Designing a minibinder against elongation factor 1-beta

The target is elongation factor 1-beta from Thermoprotei: MARVAVLIRVLPEDAELKPEELKNRIAEKLPQKYQIAQYQAEPIAFGLEALRMVIFMPEETEGGTEELETIIQSVPGVSQLDVLNVTRLQE

The starting binder is a helical miniprotein of 88 residues: MNAKEQLLAKIEAAMAEFRQHAREHPVLNPLAVEFLREMNDLKAELSGVDASDSAGIQRVAKKFGRALVRAFTEMLRILKEDAARRNQ

Co-folded model of the target and the binder:
Amino acid sequence: MARVAVLIRVLPEDAELKPEELKNRIAEKLPQKYQIAQYQAEPIAFGLEALRMVIFMPEETEGGTEELETIIQSVPGVSQLDVLNVTRLQE
Amino acid sequence: MNAKEQLLAKIEAAMAEFRQHAREHPVLNPLAVEFLREMNDLKAELSGVDASDSAGIQRVAKKFGRALVRAFTEMLRILKEDAARRNQ
């Protein structure tokens, strides 16, 4: 089954909530079809860090990234997310 | 440095950084005025918290972190709108 890589940037609700913890909370809520392939802290400004993630998902997912975005937005501590890129995986 | 002093330093660094952004992008001046007022309020609140009052310091730290997220989000919106106007 063909998959896509979704590059997502997530802002925490609070600067005290670190990207590692935010990633762990997101991972707990993600259905198995969404897999976090990579994550890193992205320094942005004022000492604030965003969570940058690469998530693999099936290319033929109904609604595209809509469900993924809804789930991540529902995670306690998530303020905002942006889908930065969607790229077809070569598998 | 103790936790109170560390938090004060972070607030002051954020204020300085925001002033620099406003100098580089004057469209940010109204946001900068509001942000700096909020930071001065937090510094005043922090000054009334004893260095040994970990819960009090954490309350100010949480307010600071939330203010940072709000200010950064608004800054991006303003700069994006400003860039769009320049490209018309």
């Amino acid at each position: 089954m063909a998959r896509v890589a979704v590059l997502i940037r997530v802002l925490p609700e609070d600067a005290e909530l670190k990207p590692e913890e935010l990633k762990n909370r997101i991972a707990e809520k993600l259905p198995q079809k969404y897999q976090i392939a990579q994550y890193q802290a992205e320094p942005i400004a004022f000492g604030l860090e965003a969570l940058r993630m690469v998530i693999f998902m099936p290319e033929e997912t109904e609604g595209g990234t809509e469900e993924l975005e809804t789930i991540i937005q529902s995670v306690p501590g998530v303020s905002q997310l942006d889908v930065l890129n969607v790229t077809r995986l070569q598998e | 440095m103790n936790a109170k002093e560390q938090l004060l330093a972070k607030i002051e660094a954020a204020m300085a950084e925001f002033r620099q952004h406003a100098r580089e992008h004057p469209v940010l001046n109204p946001l900068a005025v509001e942000f700096l007022r909020e930071m001065n309020d937090l510094k005043a609140e922090l000054s009334g918290v004893d260095a040994s009052d970990s819960a009090g310091i954490q309350r100010v730290a949480k307010k600071f972190g939330r203010a940072l997220v709000r200010a950064f989000t608004e800054m991006l919106r303003i700069l994006k709108e400003d860039a769009a106007r320049r490209n018309q």

The site on the target combines strands and loops. The strands supply Arg9, Leu11, Pro12, Ile44, Ala45, Leu48, Ser79, Gln80 and Asp82. One loop carries Glu13, Asp14, Ala15 and Glu16, and another carries Phe46 and Gly47.

All structures and binding effects here are computed estimates that only experiments could confirm. Each candidate carries one mutation and is compared with the parent, meaning the best design so far. The first parent is the starting binder, which cannot be placed on the target with confidence.

The first candidate changes Thr73 to Lys in binder helix 3 and is predicted to bind more tightly than the parent. The complex now has a credible arrangement, in which Lys73 donates a hydrogen bond to target Ser79. Lysine is longer than threonine and more comfortable in a helix, so both reach and helix stability may contribute. This candidate becomes the parent.

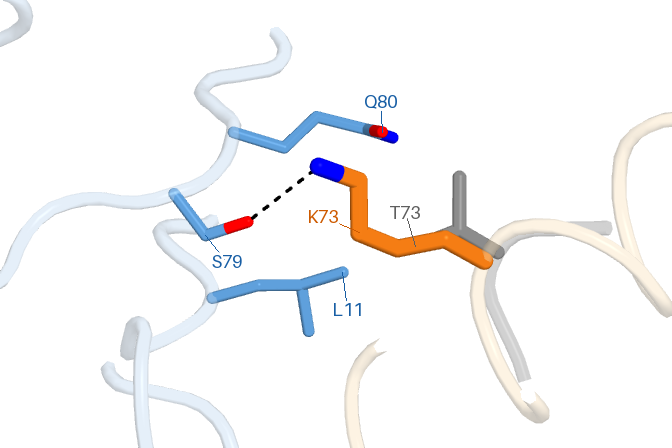
Thr73 to Lys beside target Leu11, Ser79 and Gln80, with the old side chain in gray, the new one in orange and the target residues in blue. These views use one predicted model apiece and draw its polar contacts as dashes; a bond that most other predictions lack is treated as absent in the text.

Predicted binding holds with Glu17 to Asp in helix 1. Either acid lies against target Phe46 and forms a hydrogen bond with its backbone, so the shorter side chain does the same job here. The parent keeps Glu17.

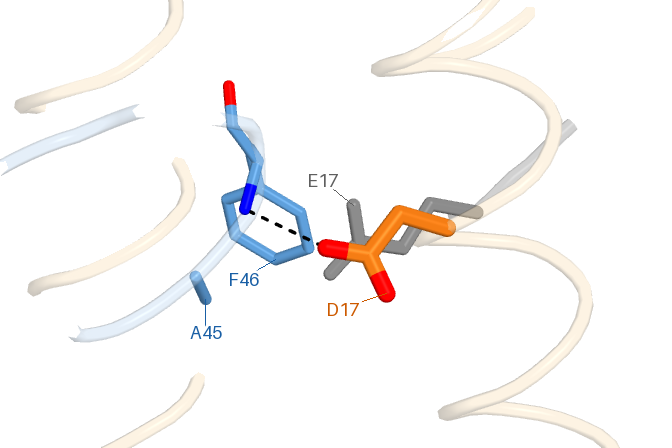
Glu17 to Asp, with target Ala45 and Phe46.

The binder with Phe18 to Met, also in helix 1, is expected to outbind the parent. Both side chains rest on target Phe46, and binder Ala14 now meets that residue too. A flexible methionine may fit around the target's ring more easily than a rigid phenylalanine does. Met18 is carried forward.

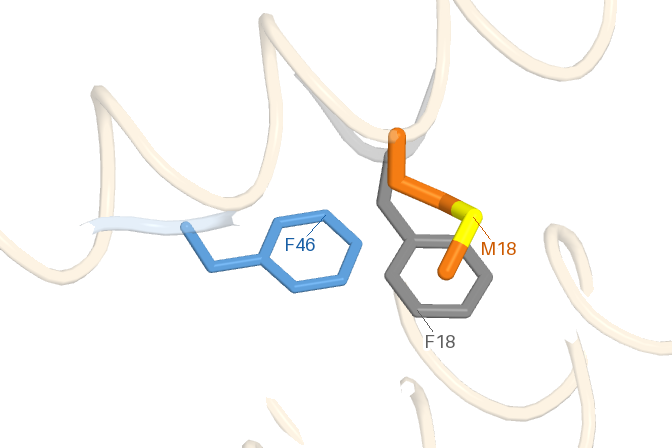
Phe18 to Met, with target Phe46.

Changing Ile57 to Val in helix 3 produces equivalent binding in the model. Neither residue keeps up any contact with the target, which probably explains why removing a methyl group matters so little. Ile57 stays.

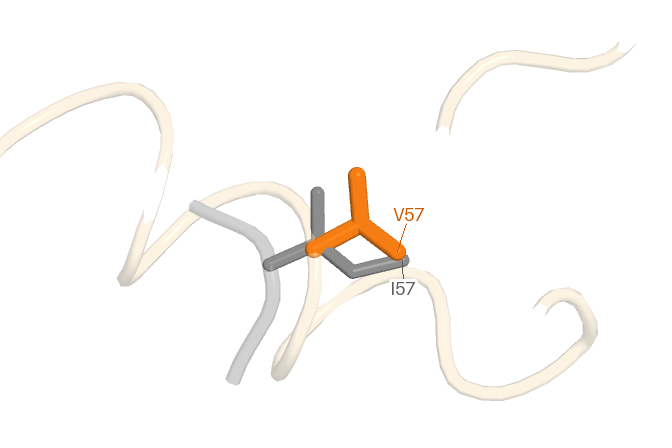
Ile57 to Val, with no target residue near enough to be drawn.

Computed binding holds with Met18 to Gln. Glutamine takes over the contact with target Phe46, although binder Ala14 and Met75 lose theirs, and binder Gly65 loses its backbone hydrogen bond to target Ala15. The contacts do not explain why these losses are tolerated. The tie does suggest that a flexible, slender shape matters more at position 18 than hydrophobicity. The parent retains Met18.

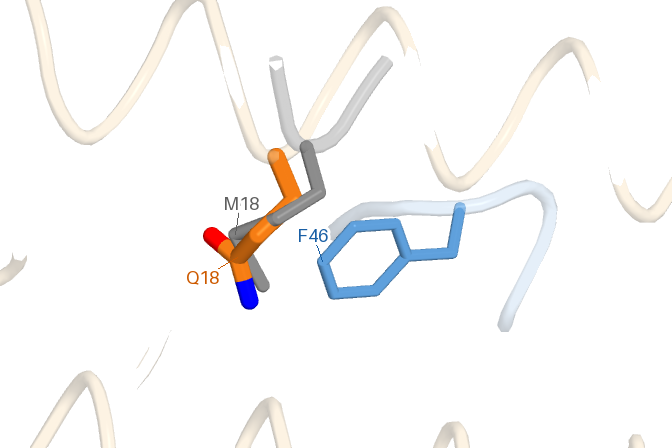
Met18 to Gln, with target Phe46.

Glu17 to Asp, now made in the parent that carries Met18, is predicted to outbind that parent. Aspartate keeps the packing and backbone hydrogen bond with target Phe46 while giving up glutamate's contact with target Ala45, and binder Ala71 comes into contact with Phe46. With methionine next door, the shorter acid may let the target loop settle closer to helix 3. The same mutation was neutral beside Phe18, a reminder that a substitution's value depends on its neighbors. Asp17 joins the parent.

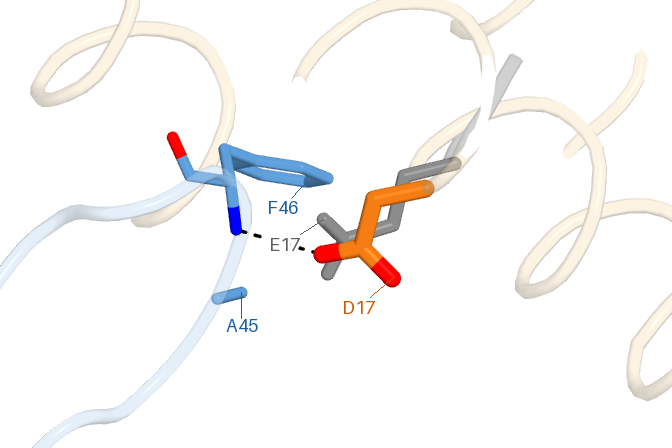
Glu17 to Asp, with target Ala45 and Phe46.

Ala14 to Arg in helix 1 produces far looser predicted binding. Alanine's methyl group sits against target Phe46, whereas the arginine variant can no longer be positioned reliably on the target. The likely cause is that a long, charged side chain crowds the space the ring occupies. Ala14 stays.

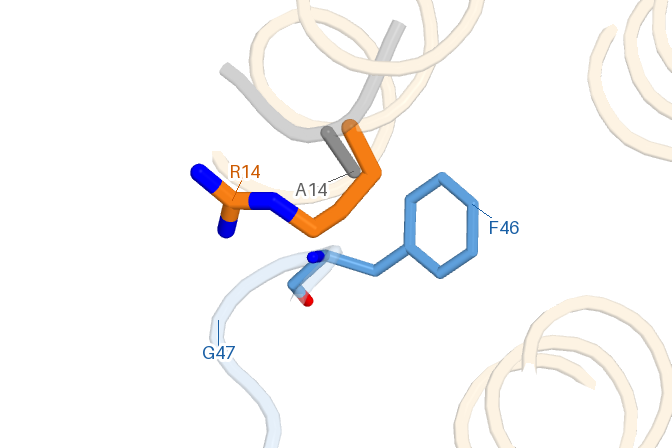
Ala14 to Arg, with target Phe46 and Gly47.

Modelled binding worsens sharply with Val69 to Ala in helix 3. Valine nestles among target Pro12, Glu13, Asp14 and Leu48, linking the acidic loop to the neighboring strands. With alanine, no trustworthy complex emerges, presumably because a lone methyl group cannot fill that hollow. The parent keeps Val69.

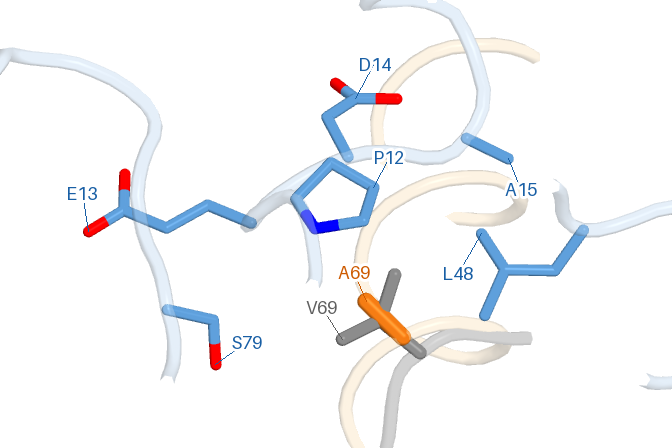
Val69 to Ala, with target Pro12, Glu13, Asp14, Ala15, Leu48 and Ser79.

The binder with Arg66 to Tyr in helix 3 is predicted to match the parent. Arginine lies along target Asp14 and forms a salt bridge with it, while tyrosine covers target Glu13 and Asp14 without any charge pairing. Packing by a large side chain seems able to stand in for the salt bridge. Arg66 is retained.

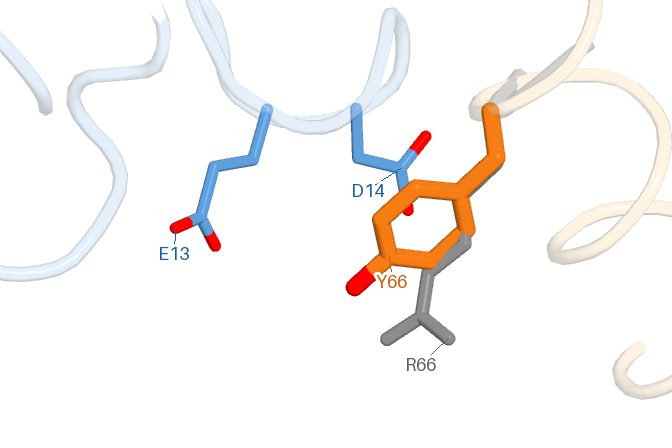
Arg66 to Tyr, with target Glu13 and Asp14.

Ala14 to Thr gives much looser computed binding than the parent. Threonine still touches target Phe46, but binder Ala71 no longer does. Even this modest, branched addition may nudge the ring out of its seat. Together with the arginine result, it suggests that position 14 has very little spare room, and alanine remains.

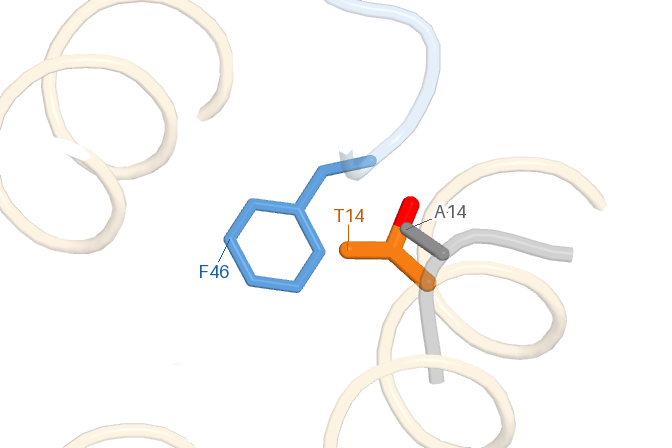
Ala14 to Thr, with target Phe46.

Predicted binding worsens with Lys73 to Asn. Lysine's hydrogen bond to target Ser79 is exchanged for one from asparagine to target Gln80. A hydrogen bond alone is apparently not enough, and lysine's length or its positive charge near an acidic surface may be what counts. Lys73 stays.

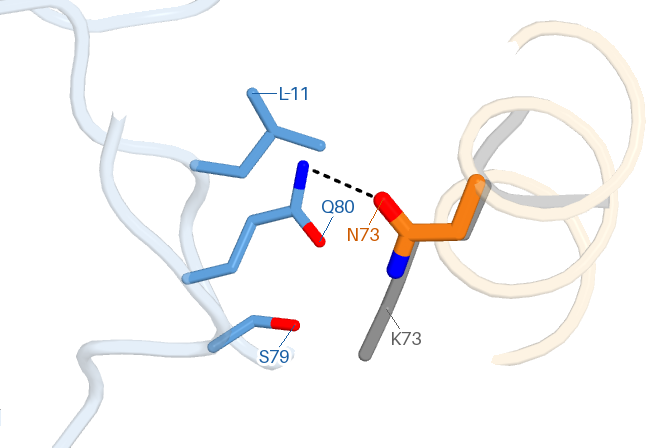
Lys73 to Asn, with target Leu11, Ser79 and Gln80.

The binder with Lys73 to Thr, which restores the starting residue, is expected to underperform the parent. The hydrogen bond to target Ser79 disappears, and threonine only grazes target Leu11 and Gln80. This again points to a need for reach or charge, and the parent is unchanged.

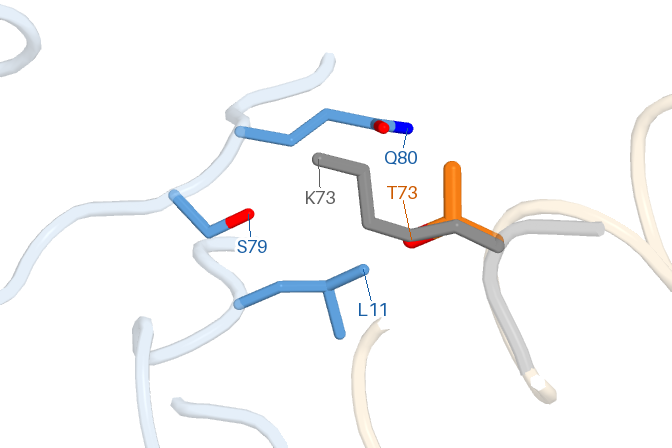
Lys73 to Thr, with target Leu11, Ser79 and Gln80.

Gly65 to Phe in helix 3 produces looser binding in the model. Glycine's backbone forms a hydrogen bond with the backbone of target Ala15. Phenylalanine replaces this with packing against target Ala15 and Glu16, while binder Lys73 picks up a contact with target Leu11. The ring probably holds the helix away from a loop that glycine can approach closely, so added contacts need not mean a better fit. Gly65 is kept.

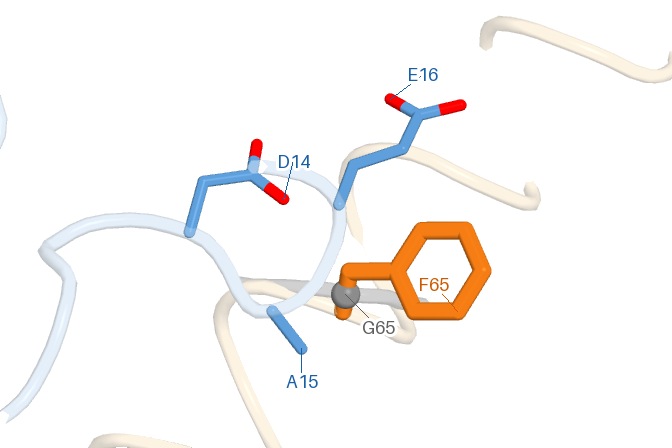
Gly65 to Phe, with target Asp14, Ala15 and Glu16.

Computed binding improves with Leu68 to Gln in helix 3. Leucine leans on target Phe46, whereas glutamine forms a hydrogen bond with the backbone of that residue and rests against target Ala15. An amide can satisfy a backbone polar group as a hydrocarbon cannot, though the gain could also come from removing an awkwardly fitting leucine. Gln68 is carried forward.

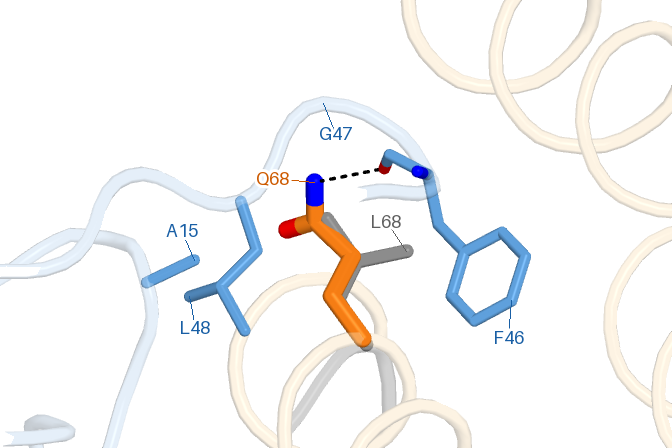
Leu68 to Gln, with target Ala15, Phe46, Gly47 and Leu48.

The binder with Phe35 to Met in helix 2 matches the parent in predicted binding. Phenylalanine only brushes target Phe46, and methionine makes fuller contact with it. The extra packing brings no clear benefit, perhaps because helices 1 and 3 already enclose the ring well. Phe35 stays.

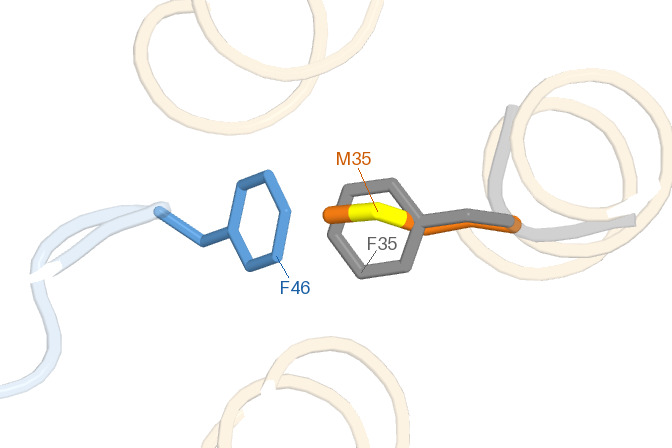
Phe35 to Met, with target Phe46.

Arg66 to Gly produces looser predicted binding. In the current parent, arginine packs against target Asp14, which glycine scarcely reaches. Since tyrosine was tolerated here, lost bulk is a likelier cause than lost charge, and glycine may also make the helix less stable. The parent keeps Arg66.

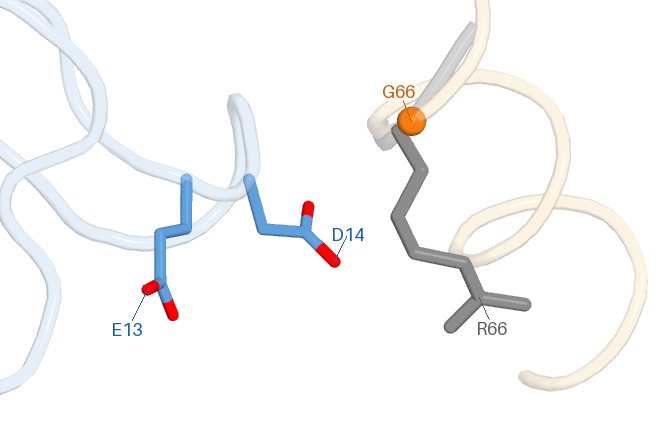
Arg66 to Gly, with target Glu13 and Asp14.

Modelled binding improves with Leu76 to Glu in helix 3. Leucine makes only glancing contact with target Arg9 and Gln80. Glutamate forms a salt bridge with Arg9, and binder Phe72 now packs against that arginine as well. The new carboxylate also lies near the negative charge of target Asp82, but the attraction appears to outweigh the repulsion. Glu76 enters the parent.

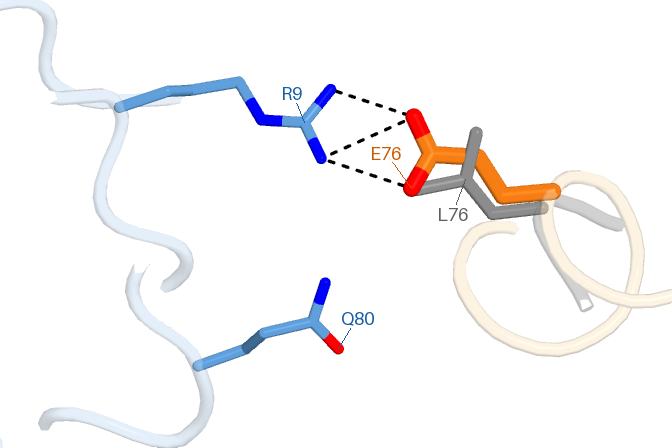
Leu76 to Glu, with target Arg9 and Gln80.

The binder with Asp17 to Ile is predicted to underperform the parent by a wide margin. Isoleucine still packs against target Phe46, and binder Gln68 gains packing there too, but the hydrogen bond from position 17 to the target backbone is gone. Both acids tried here make that bond, which suggests that it is important for holding the loop in place. Asp17 stays.

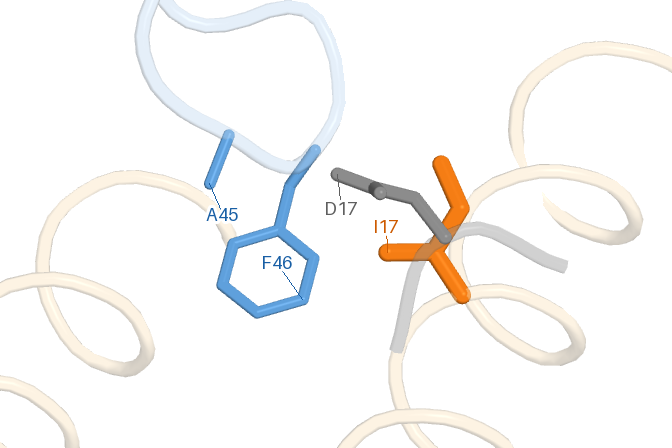
Asp17 to Ile, with target Ala45 and Phe46.

Gln68 to Val yields computed binding equivalent to the parent's. Valine gives up the contact with target Ala15 and the hydrogen bond to the backbone of target Phe46, and packs against Phe46 instead. That bond is therefore dispensable. Glutamine and valine may each avoid a poor fit peculiar to leucine, although the contacts do not settle this. Gln68 is retained.

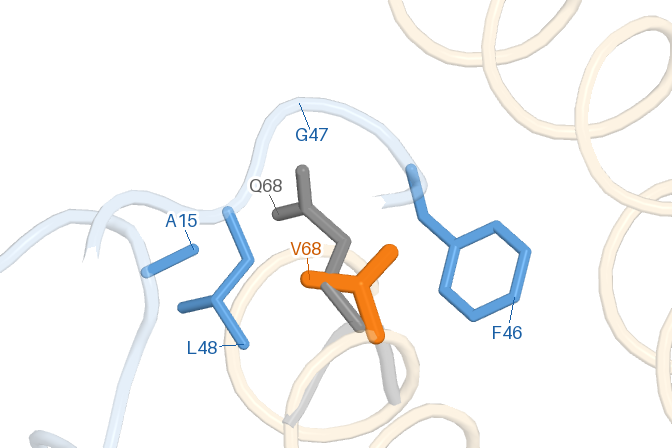
Gln68 to Val, with target Ala15, Phe46, Gly47 and Leu48.

The best design of the series combines Glu17 to Asp, Phe18 to Met, Leu68 to Gln, Thr73 to Lys and Leu76 to Glu. It has a confidently modelled interface and is predicted to bind far better than the starting binder.

Its sequence is: MNAKEQLLAKIEAAMADMRQHAREHPVLNPLAVEFLREMNDLKAELSGVDASDSAGIQRVAKKFGRAQVRAFKEMERILKEDAARRNQ

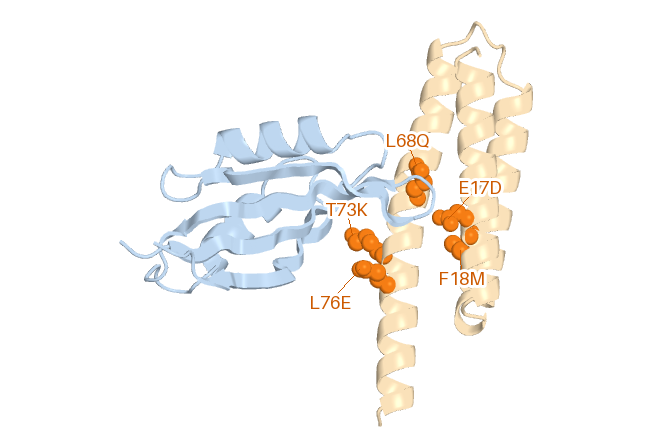
The whole final complex, with the target in pale blue, the binder in pale orange and the side chains that differ from the start as orange spheres.

Against this target, the predictions favor a binder that surrounds target Phe46, here with Ala14, Asp17, Met18 and His21 from helix 1 and Ala71, Phe72 and Met75 from helix 3. Binder position 14 does best small, and position 17 with a side chain that can hydrogen bond to the target backbone, preferably aspartate when Met18 is present. Position 18 favors flexible methionine or glutamine over phenylalanine, and position 68 accepts glutamine or valine in preference to leucine.

Along the target's acidic loop, the predictions favor glycine at binder position 65 for a close backbone approach, a large side chain such as arginine or tyrosine at 66, and valine at 69 to fill the space beside target Pro12 and Leu48. Binder Gln58 adds a hydrogen bond to target Glu16, and binder Phe72 spreads across the strands, though neither is varied in this series. Glutamate is favored at position 76, opposite target Arg9, and lysine at 73, which in the final model lies against target Leu11 and Gln80 instead of bonding to Ser79.

The changes to avoid most are a larger residue at binder position 14, a nonpolar one at 17 and a smaller one at 69. Bulk at 65, glycine at 66 and a short, neutral side chain at 73 also weaken predicted binding.